User: The target is a DUF2442 domain-containing protein from Flavobacteriaceae.

Target sequence: MNTVVDSNIKINKVFFRDEKVFFDLEDGREIGAPLKWYPKLLNASEKERLNFSISPSGYGVHWKELDEDLSAYGMLHYNQELNTQSR

Starting nanobody, numbered sequentially along the chain: EVQLLESGGGLVQPGGSLRLSCAASGFTFRRHFMSWVRQAPGKGPEWVSAISNYGGPTDYADSVKGRFTISRDNSKNTLYLQMNSLRAEDTAVYYCAKGGGGNLEEITYRGQGTLVTVSS

Predicted complex (target, then binder):
């Protein structure tokens, strides 16, 4: 799927539910992905998961203590081969 | 270990252009946001620009919007900053940085820097 889901759309909120990470987007959509795709987040405590920053334009979320970067675009275009190196 | 090696700095007249490069190693480059930070002589550091891990979305400080363009080539593990319409106020050491989206606190690593001098 090569639909450009507005690469500039802004993430307003990040939350965790049912072993998934979710982004609320400024246009009202909610997107999510299994935490199993992101082992650093899967194995993190609740405190660590909530310690993030959202980029100024809202394209992505940075977890400094976990050294993890997750963008809305990357969540929708997940490629397991490119993301299996996390431990 | 993370290594970030900046290059491309130099002396240029106002209105000129420079292109900075940053060679990255020691981490999976394509998985991480990247940033440029600069520090003018006698001033504190200033975040300049950031780019998403796959190279699409970008962010810029207001002082450089429309003049600077950040980009990356994930196949070459290289980050770039194209600087156009340079002004004396752009004189600074420019650092390539791993992480962050617009805040110096979010930077986890940065290089040694490359000096850009804009002088009339």
């Amino acid at each position: 799927m090569n639909t450009v889901v507005d690469s500039n759309i802004k993430i307003n909120k990040v939350f965790f539910r049912d072993e998934k990470v979710f982004f609320d987007l400024e246009d009202g959509r909610e997107i999510g992905a299994p935490l199993k795709w992101y082992p650093k987040l899967l194995n993190a405590s609740e405190k660590e998961r909530l310690n993030f920053s959202i980029s100024p334009s809202g394209y992505g979320v940075h977890w400094k203590e976990l050294d993890e970067d997750l963008s809305a675009y990357g969540m929708l275009h997940y490629n397991q081969e490119l993301n299996t190196q996390s431990r | 270990e993370v290594q970030l090696l900046e290059s491309g700095g130099g002396l240029v007249q106002p209105g000129g252009s420079l292109r900075l490069s940053c060679a990255a190693s020691g981490f999976t480059f394509r998985r991480h946001f990247m940033s440029w930070v600069r520090q003018a002589p006698g001033k504190g550091p200033e975040w300049v620009s950031a780019i998403s891990n796959y190279g699409g979305p970008t962010d810029y400080a207001d002082s450089v919007k429309g003049r600077f363009t950040i980009s990356r080539d994930n196949s070459k593990n290289t980050l770039y900053l194209q600087m156009n319409s340079l002004r004396a106020e752009d004189t600074a050491v420019y650092y390539c940085a791993k992480g962050g989206g617009g805040n110096l606190e979010e930077i986890t690593y940065r290089g040694q820097g490359t000096l850009v001098t804009v002088s009339s």

Expert: All structures and binding outcomes here are computed predictions, not measurements.

User: Does Gly101Trp in the binder improve predicted binding?

Expert: No, it makes predicted binding worse. Gly101, in CDR3, only grazes the target's Ser55, Pro56 and Tyr59. With tryptophan there, the binder cannot be placed reliably, so no contacts explain the result. The starting design stays.

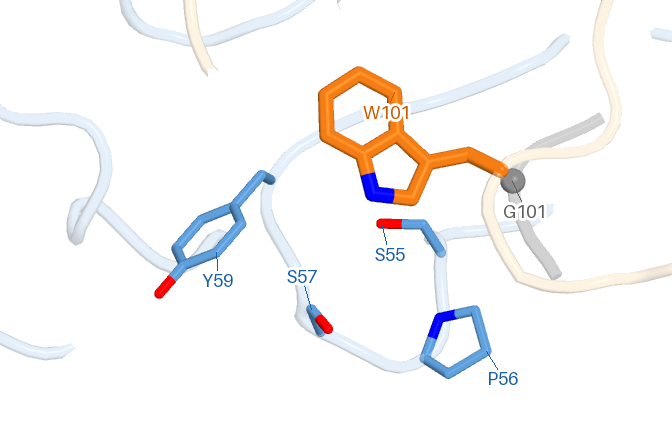
Gly101Trp, with the old residue gray, the new one orange, and target Ser55, Pro56, Ser57 and Tyr59 blue. Each close-up shows one of several predicted models, with close polar atoms joined by dashes; the description keeps to bonds found in a majority of the models.

User: If we make Phe33Val and Tyr54Phe, do we lose affinity?

Expert: Yes, predicted affinity falls sharply, and the pose becomes uncertain. Phe33 in CDR1 lies against target residues Tyr59 to His62 and Asp69 to Ser71, while Tyr54 in CDR2 meets target Tyr73 and Gly74. Valine removes a central ring and phenylalanine a hydroxyl, and either loss could contribute.

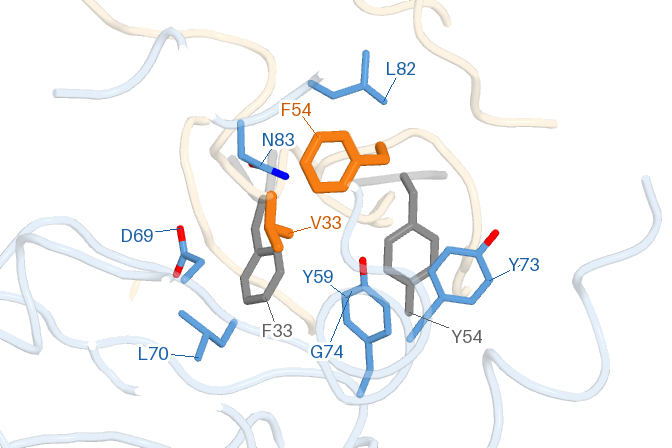
Phe33Val and Tyr54Phe, with target Tyr59, Asp69, Leu70, Tyr73 and Gly74.

User: Any binding penalty from His32Arg with Ser52Tyr?

Expert: None; it's a predicted bonus, and this becomes the best design so far. In CDR1, His32 touched target Asp67 and hydrogen-bonded to Asp69. Arg32 forms salt bridges with both and bonds to the Asp67 backbone, despite the target's positive Lys40 nearby. In CDR2, Ser52 met only target Tyr59, whereas Tyr52 also covers Ser55 and Gly60 and hydrogen-bonds to Ser55. Charge pairing and the larger ring may both help, outweighing some contacts lost by binder Phe33 and Asp59.

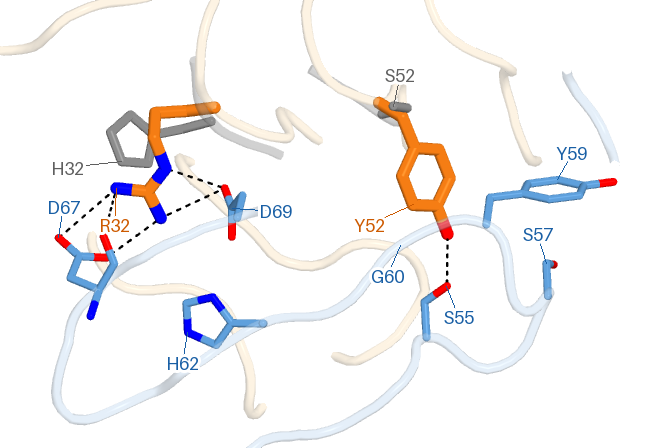
His32Arg and Ser52Tyr, with target Ser55, Tyr59, Gly60, Asp67 and Asp69.

User: Does Tyr52Val with Lys98Asn improve binding?

Expert: No, modelled binding is worse. Valine still touches target Tyr59 but gives up Ser55 and Gly60, and neutral Asn98 in CDR3 loses the lysine's salt bridge to target Asp67. Contacts gained by binder Asp59 and Glu105 apparently fail to compensate.

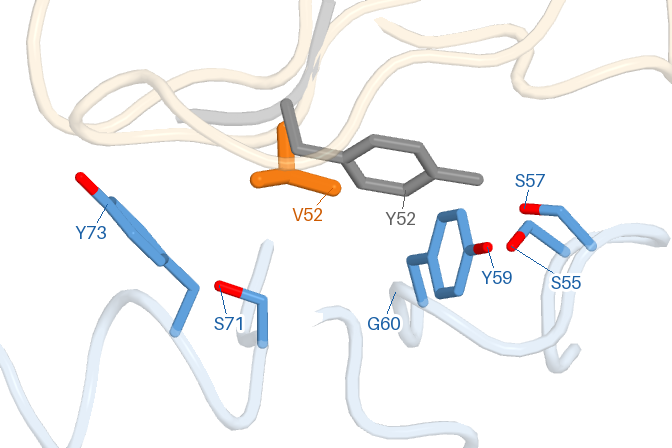
Tyr52Val, with target Ser55, Ser57, Tyr59 and Gly60.

User: If we make Tyr54Thr and Thr108Ile, do we lose affinity?

Expert: Yes, computed affinity falls steeply. Binder Tyr54 rested on target Gly74, and Thr108 in CDR3 brushed target His62 and Asp67. Neither replacement holds a lasting contact. The binder shifts, its Arg30 leaving target Leu82 and its Phe33 leaving target Val61, so the cost may extend beyond the changed sites.

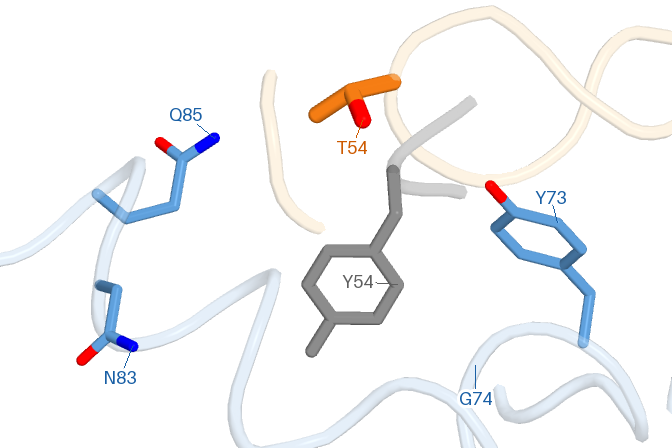
Tyr54Thr, with target Tyr73, Gly74, Asn83 and Gln85.

User: Any binding penalty from Arg30Ser with Gly102Ser?

Expert: Yes, a predicted penalty. Arg30 in CDR1 lay against target Leu82 and hydrogen-bonded to its backbone, and serine seems too short to do either. Ser102 in CDR3 meets target Pro56 more firmly than glycine did, but the pair is a net loss.

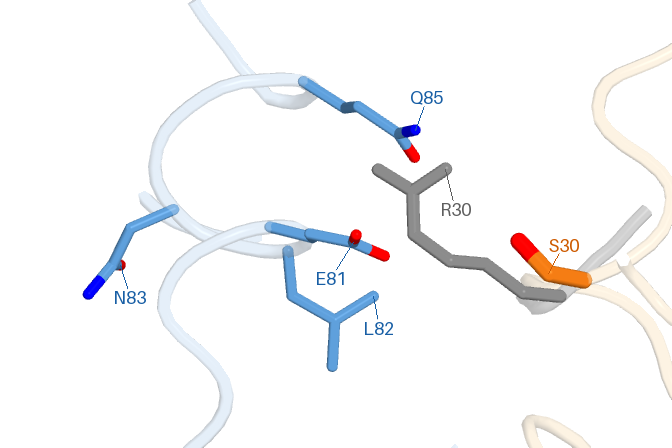
Arg30Ser, with target Glu81, Leu82, Asn83 and Gln85.

User: Does Tyr52Pro with Gly102Met improve binding?

Expert: No, predicted binding is far worse. Proline keeps only target Tyr59 among the tyrosine's partners, while methionine settles on target Pro56. The binder moves: its Phe33 trades target Gly60 and Val61 for His62, and its Asn53 loses a hydrogen bond to target Ser71. Proline's constrained backbone may distort CDR2, though its effect isn't isolated.

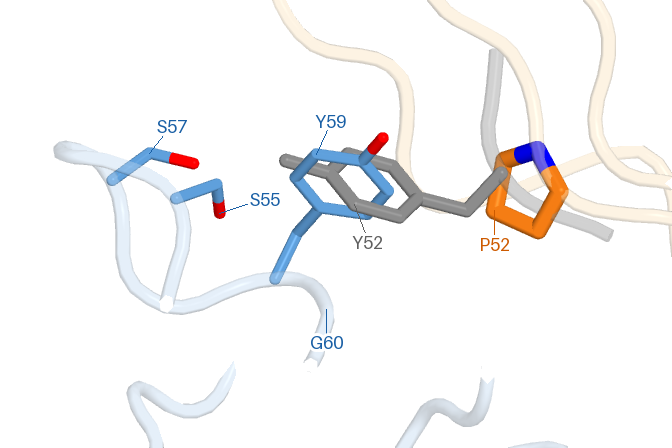
Tyr52Pro, with target Ser55, Ser57, Tyr59 and Gly60.

User: If we make Asn53Gln, do we lose affinity?

Expert: No, we are predicted to gain it. This CDR2 residue keeps its hydrogen bond to target Ser71, adds bonds to the backbone of Asp69 and Ser71, and nestles against Leu70 and Gly74. The extra methylene probably brings the amide within reach of that backbone. Gln53 joins Arg32 and Tyr52 in the best design so far.

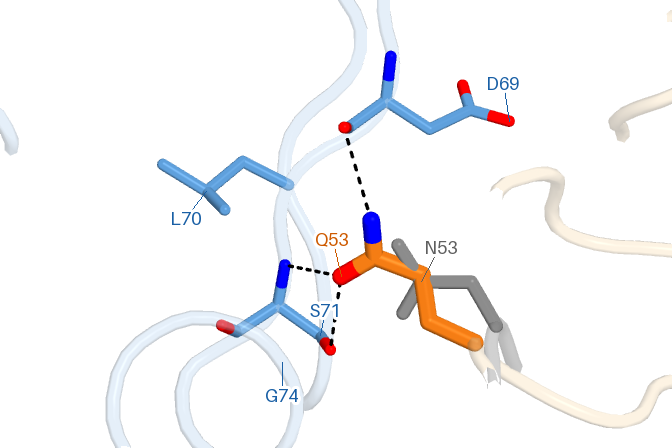
Asn53Gln, with target Asp69, Leu70, Ser71 and Gly74.

User: Any binding penalty from Gly101Trp with Gly102Ser?

Expert: Yes, a modelled penalty. Both glycines only skimmed the target near Pro56. Trp101 now spreads over target Ser53 to Pro56, while Ser102 has no stable partner. The added contact doesn't explain the decline, though losing flexible glycines might strain the loop.

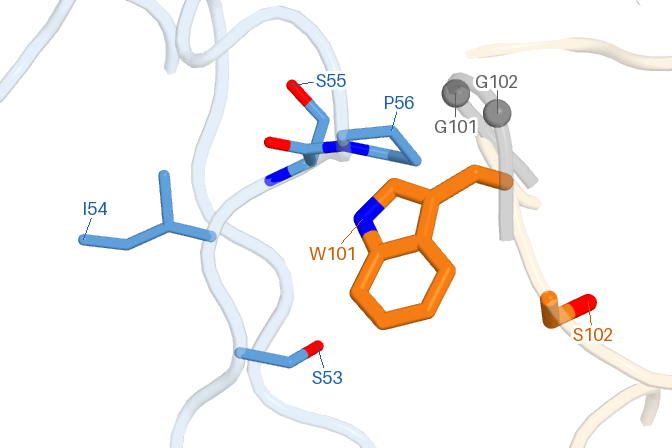
Gly101Trp and Gly102Ser, with target Ser53, Ile54, Ser55 and Pro56.

User: Does Phe33His with Gly101Trp improve binding?

Expert: Yes, predicted binding improves, and both changes enter the best design so far. His33 gives up much of the phenylalanine's packing but keeps its hold on target Asp69 and adds hydrogen bonds to the backbone of Val61 and Leu70. Where glycine hardly reached the target, Trp101 covers Ser53 to Pro56 and Gly60 to His62. Since Trp101 fared worse in both variants with Phe33, the smaller, polar histidine may make room for it, but no variant tests His33 alone.

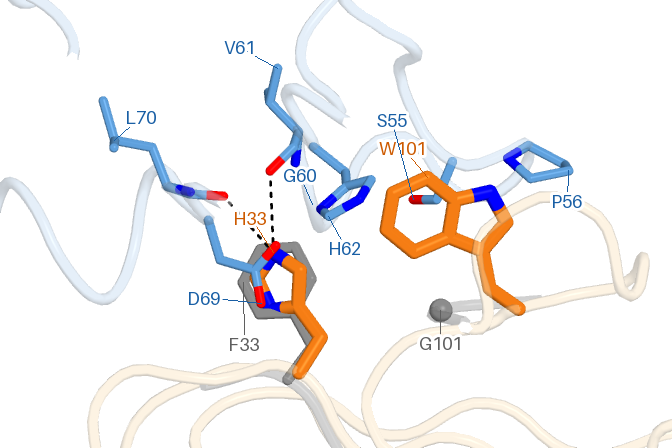
Phe33His and Gly101Trp, with target Pro56, Gly60, Val61, His62, Asp69 and Leu70.

User: If we make Arg32His and Tyr52Ser, do we lose affinity?

Expert: Yes, expected affinity drops a long way, and no dependable pose emerges. Restoring these starting residues removes the arginine that paired with target Asp67 and Asp69, and the tyrosine that now hydrogen-bonds to target Ser55 and Ser57. The later gains seem to depend on at least one of them.

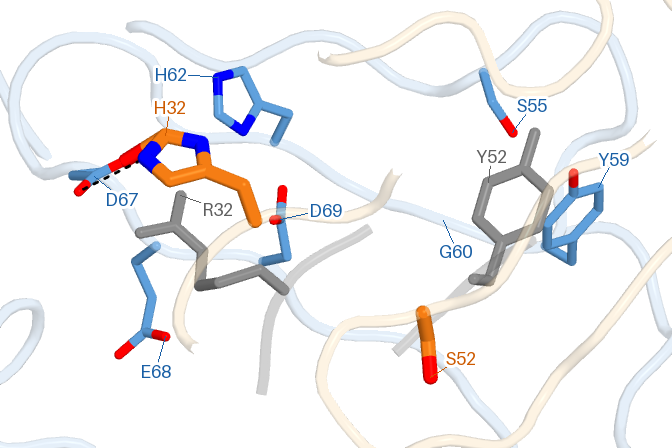
Arg32His and Tyr52Ser, with target Ser55, Tyr59, Asp67 and Asp69.

User: Any binding penalty from Glu105Asp?

Expert: None is predicted, and no bonus either. Glu105 in CDR3 has a backbone hydrogen bond with target Lys64, whereas the shorter aspartate makes no persistent contact. That bond probably contributes little. The best design so far keeps Glu105.

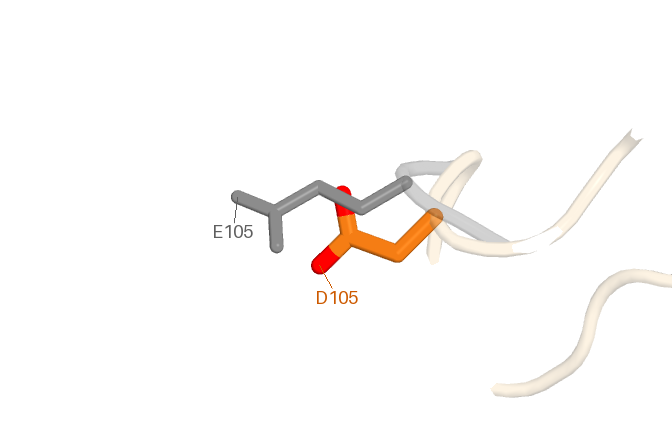
Glu105Asp, with no target residue near enough to draw.

User: Does Tyr52Ala with Gly56Leu improve binding?

Expert: No, computed binding is much worse. Alanine lacks the ring that covered target Ser55, Tyr59 and Gly60, and leucine adds bulk where a CDR2 glycine lightly touched target Tyr73. The new pose is too uncertain to interpret, but the result matches the other variants that remove Tyr52.

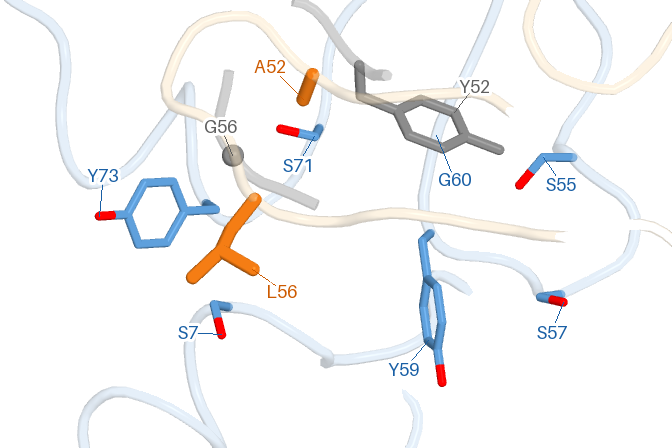
Tyr52Ala and Gly56Leu, with target Ser55, Tyr59, Gly60 and Tyr73.

User: If we make Phe27Arg and Arg30Lys, do we lose affinity?

Expert: Yes, predicted affinity falls heavily. In CDR1, Phe27 had no regular target partner, while Arg27 lies against the target's Arg87, where like charges may repel. Lys30 touches target Leu82 but lacks the salt bridge that Arg30 now makes with target Glu81. Binder Arg31 and Tyr54 also lose Glu81, and Tyr52 loses its bond to target Ser57. New hydrogen bonds from Arg31 apparently cannot offset this.

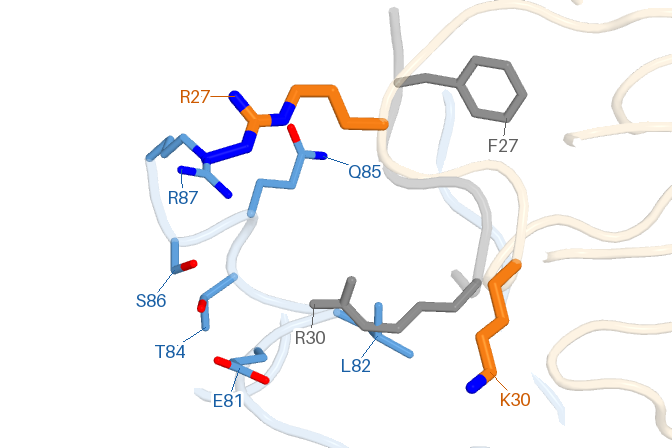
Phe27Arg and Arg30Lys, with target Glu81, Leu82 and Arg87.

User: Any binding penalty from Gln53Val?

Expert: Yes, a computed penalty. Valine sits against target Asp69, Leu70 and Ser71, but its nonpolar side chain cannot make the glutamine's hydrogen bonds. Binder Arg31 and Tyr54 also let go of target Glu81. This site seems to reward hydrogen bonding beyond simply filling space.

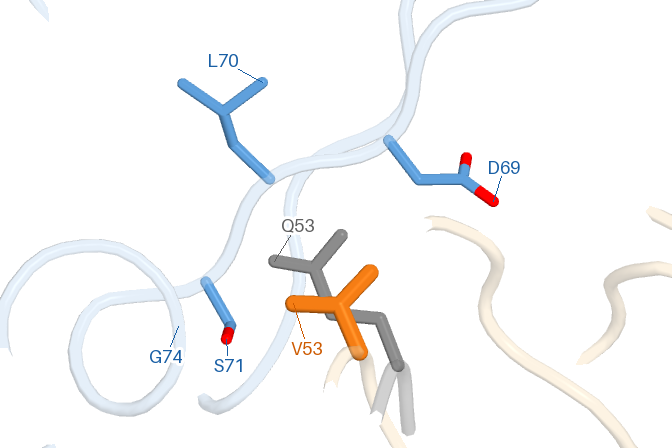
Gln53Val, with target Asp69, Leu70, Ser71 and Gly74.

User: Does Arg32Asp improve binding?

Expert: No, it makes predicted binding far worse. The salt bridges to target Asp67 and Asp69 give way to a negative charge beside both, most likely turning attraction into repulsion. Binder Arg30 and Arg31 also lose target Glu81, although Thr28 and Arg31 find other contacts nearby.

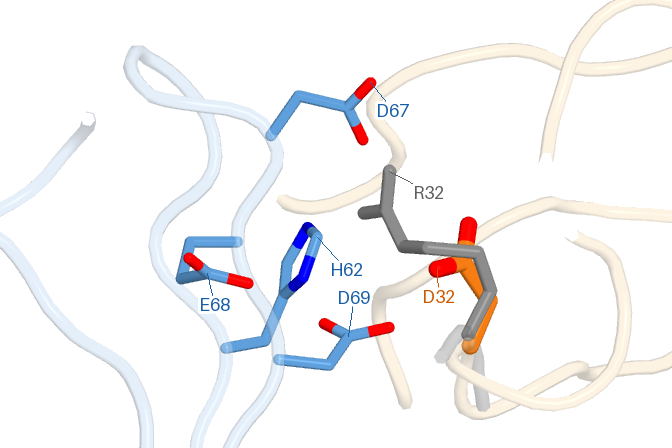
Arg32Asp, with target His62, Asp67, Glu68 and Asp69.

User: Which design is best overall?

Expert: The one carrying His32Arg, Phe33His, Ser52Tyr, Asn53Gln and Gly101Trp. It is predicted to bind far better than the start, with a confidently modelled interface.

Its sequence: EVQLLESGGGLVQPGGSLRLSCAASGFTFRRRHMSWVRQAPGKGPEWVSAIYQYGGPTDYADSVKGRFTISRDNSKNTLYLQMNSLRAEDTAVYYCAKGGWGNLEEITYRGQGTLVTVSS

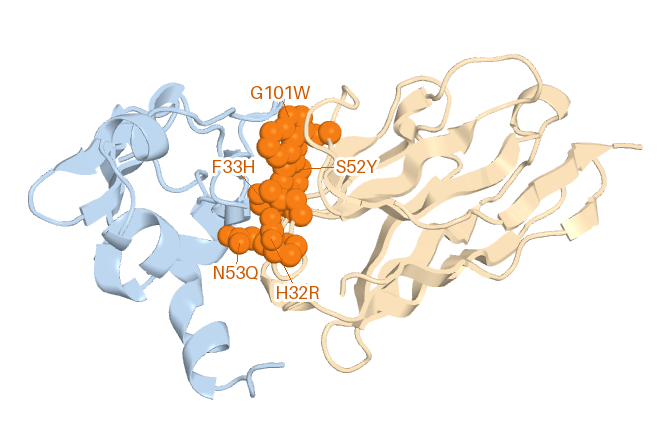
The whole final complex, with the target pale blue, the binder pale orange and side chains that differ from the start as orange spheres.

User: What does this target want from a binder?

Expert: The predictions favor positive charge facing target Asp67 and Asp69, supplied by binder Arg32 and Lys98. They also favor polar side chains that reach the target's backbone: glutamine at binder position 53 for Asp69 and Ser71, and histidine at 33 for Val61 and Leu70.

Large aromatics suit the target's stretch from Ser53 to His62. Binder Tyr52 offers both a ring and a hydroxyl, though it is only ever changed alongside another residue, and Trp101 is favored only together with His33. Binder Arg30 and Tyr54, which engage target Glu81, look worth keeping, while position 105 accepts either acidic residue.

The predictions disfavor a negative charge at binder position 32 and nonpolar valine at 53. With less certainty, because the changes come in pairs, they also argue against small residues at 33, 52 or 54, replacing Gly102, and placing a positive charge beside target Arg87.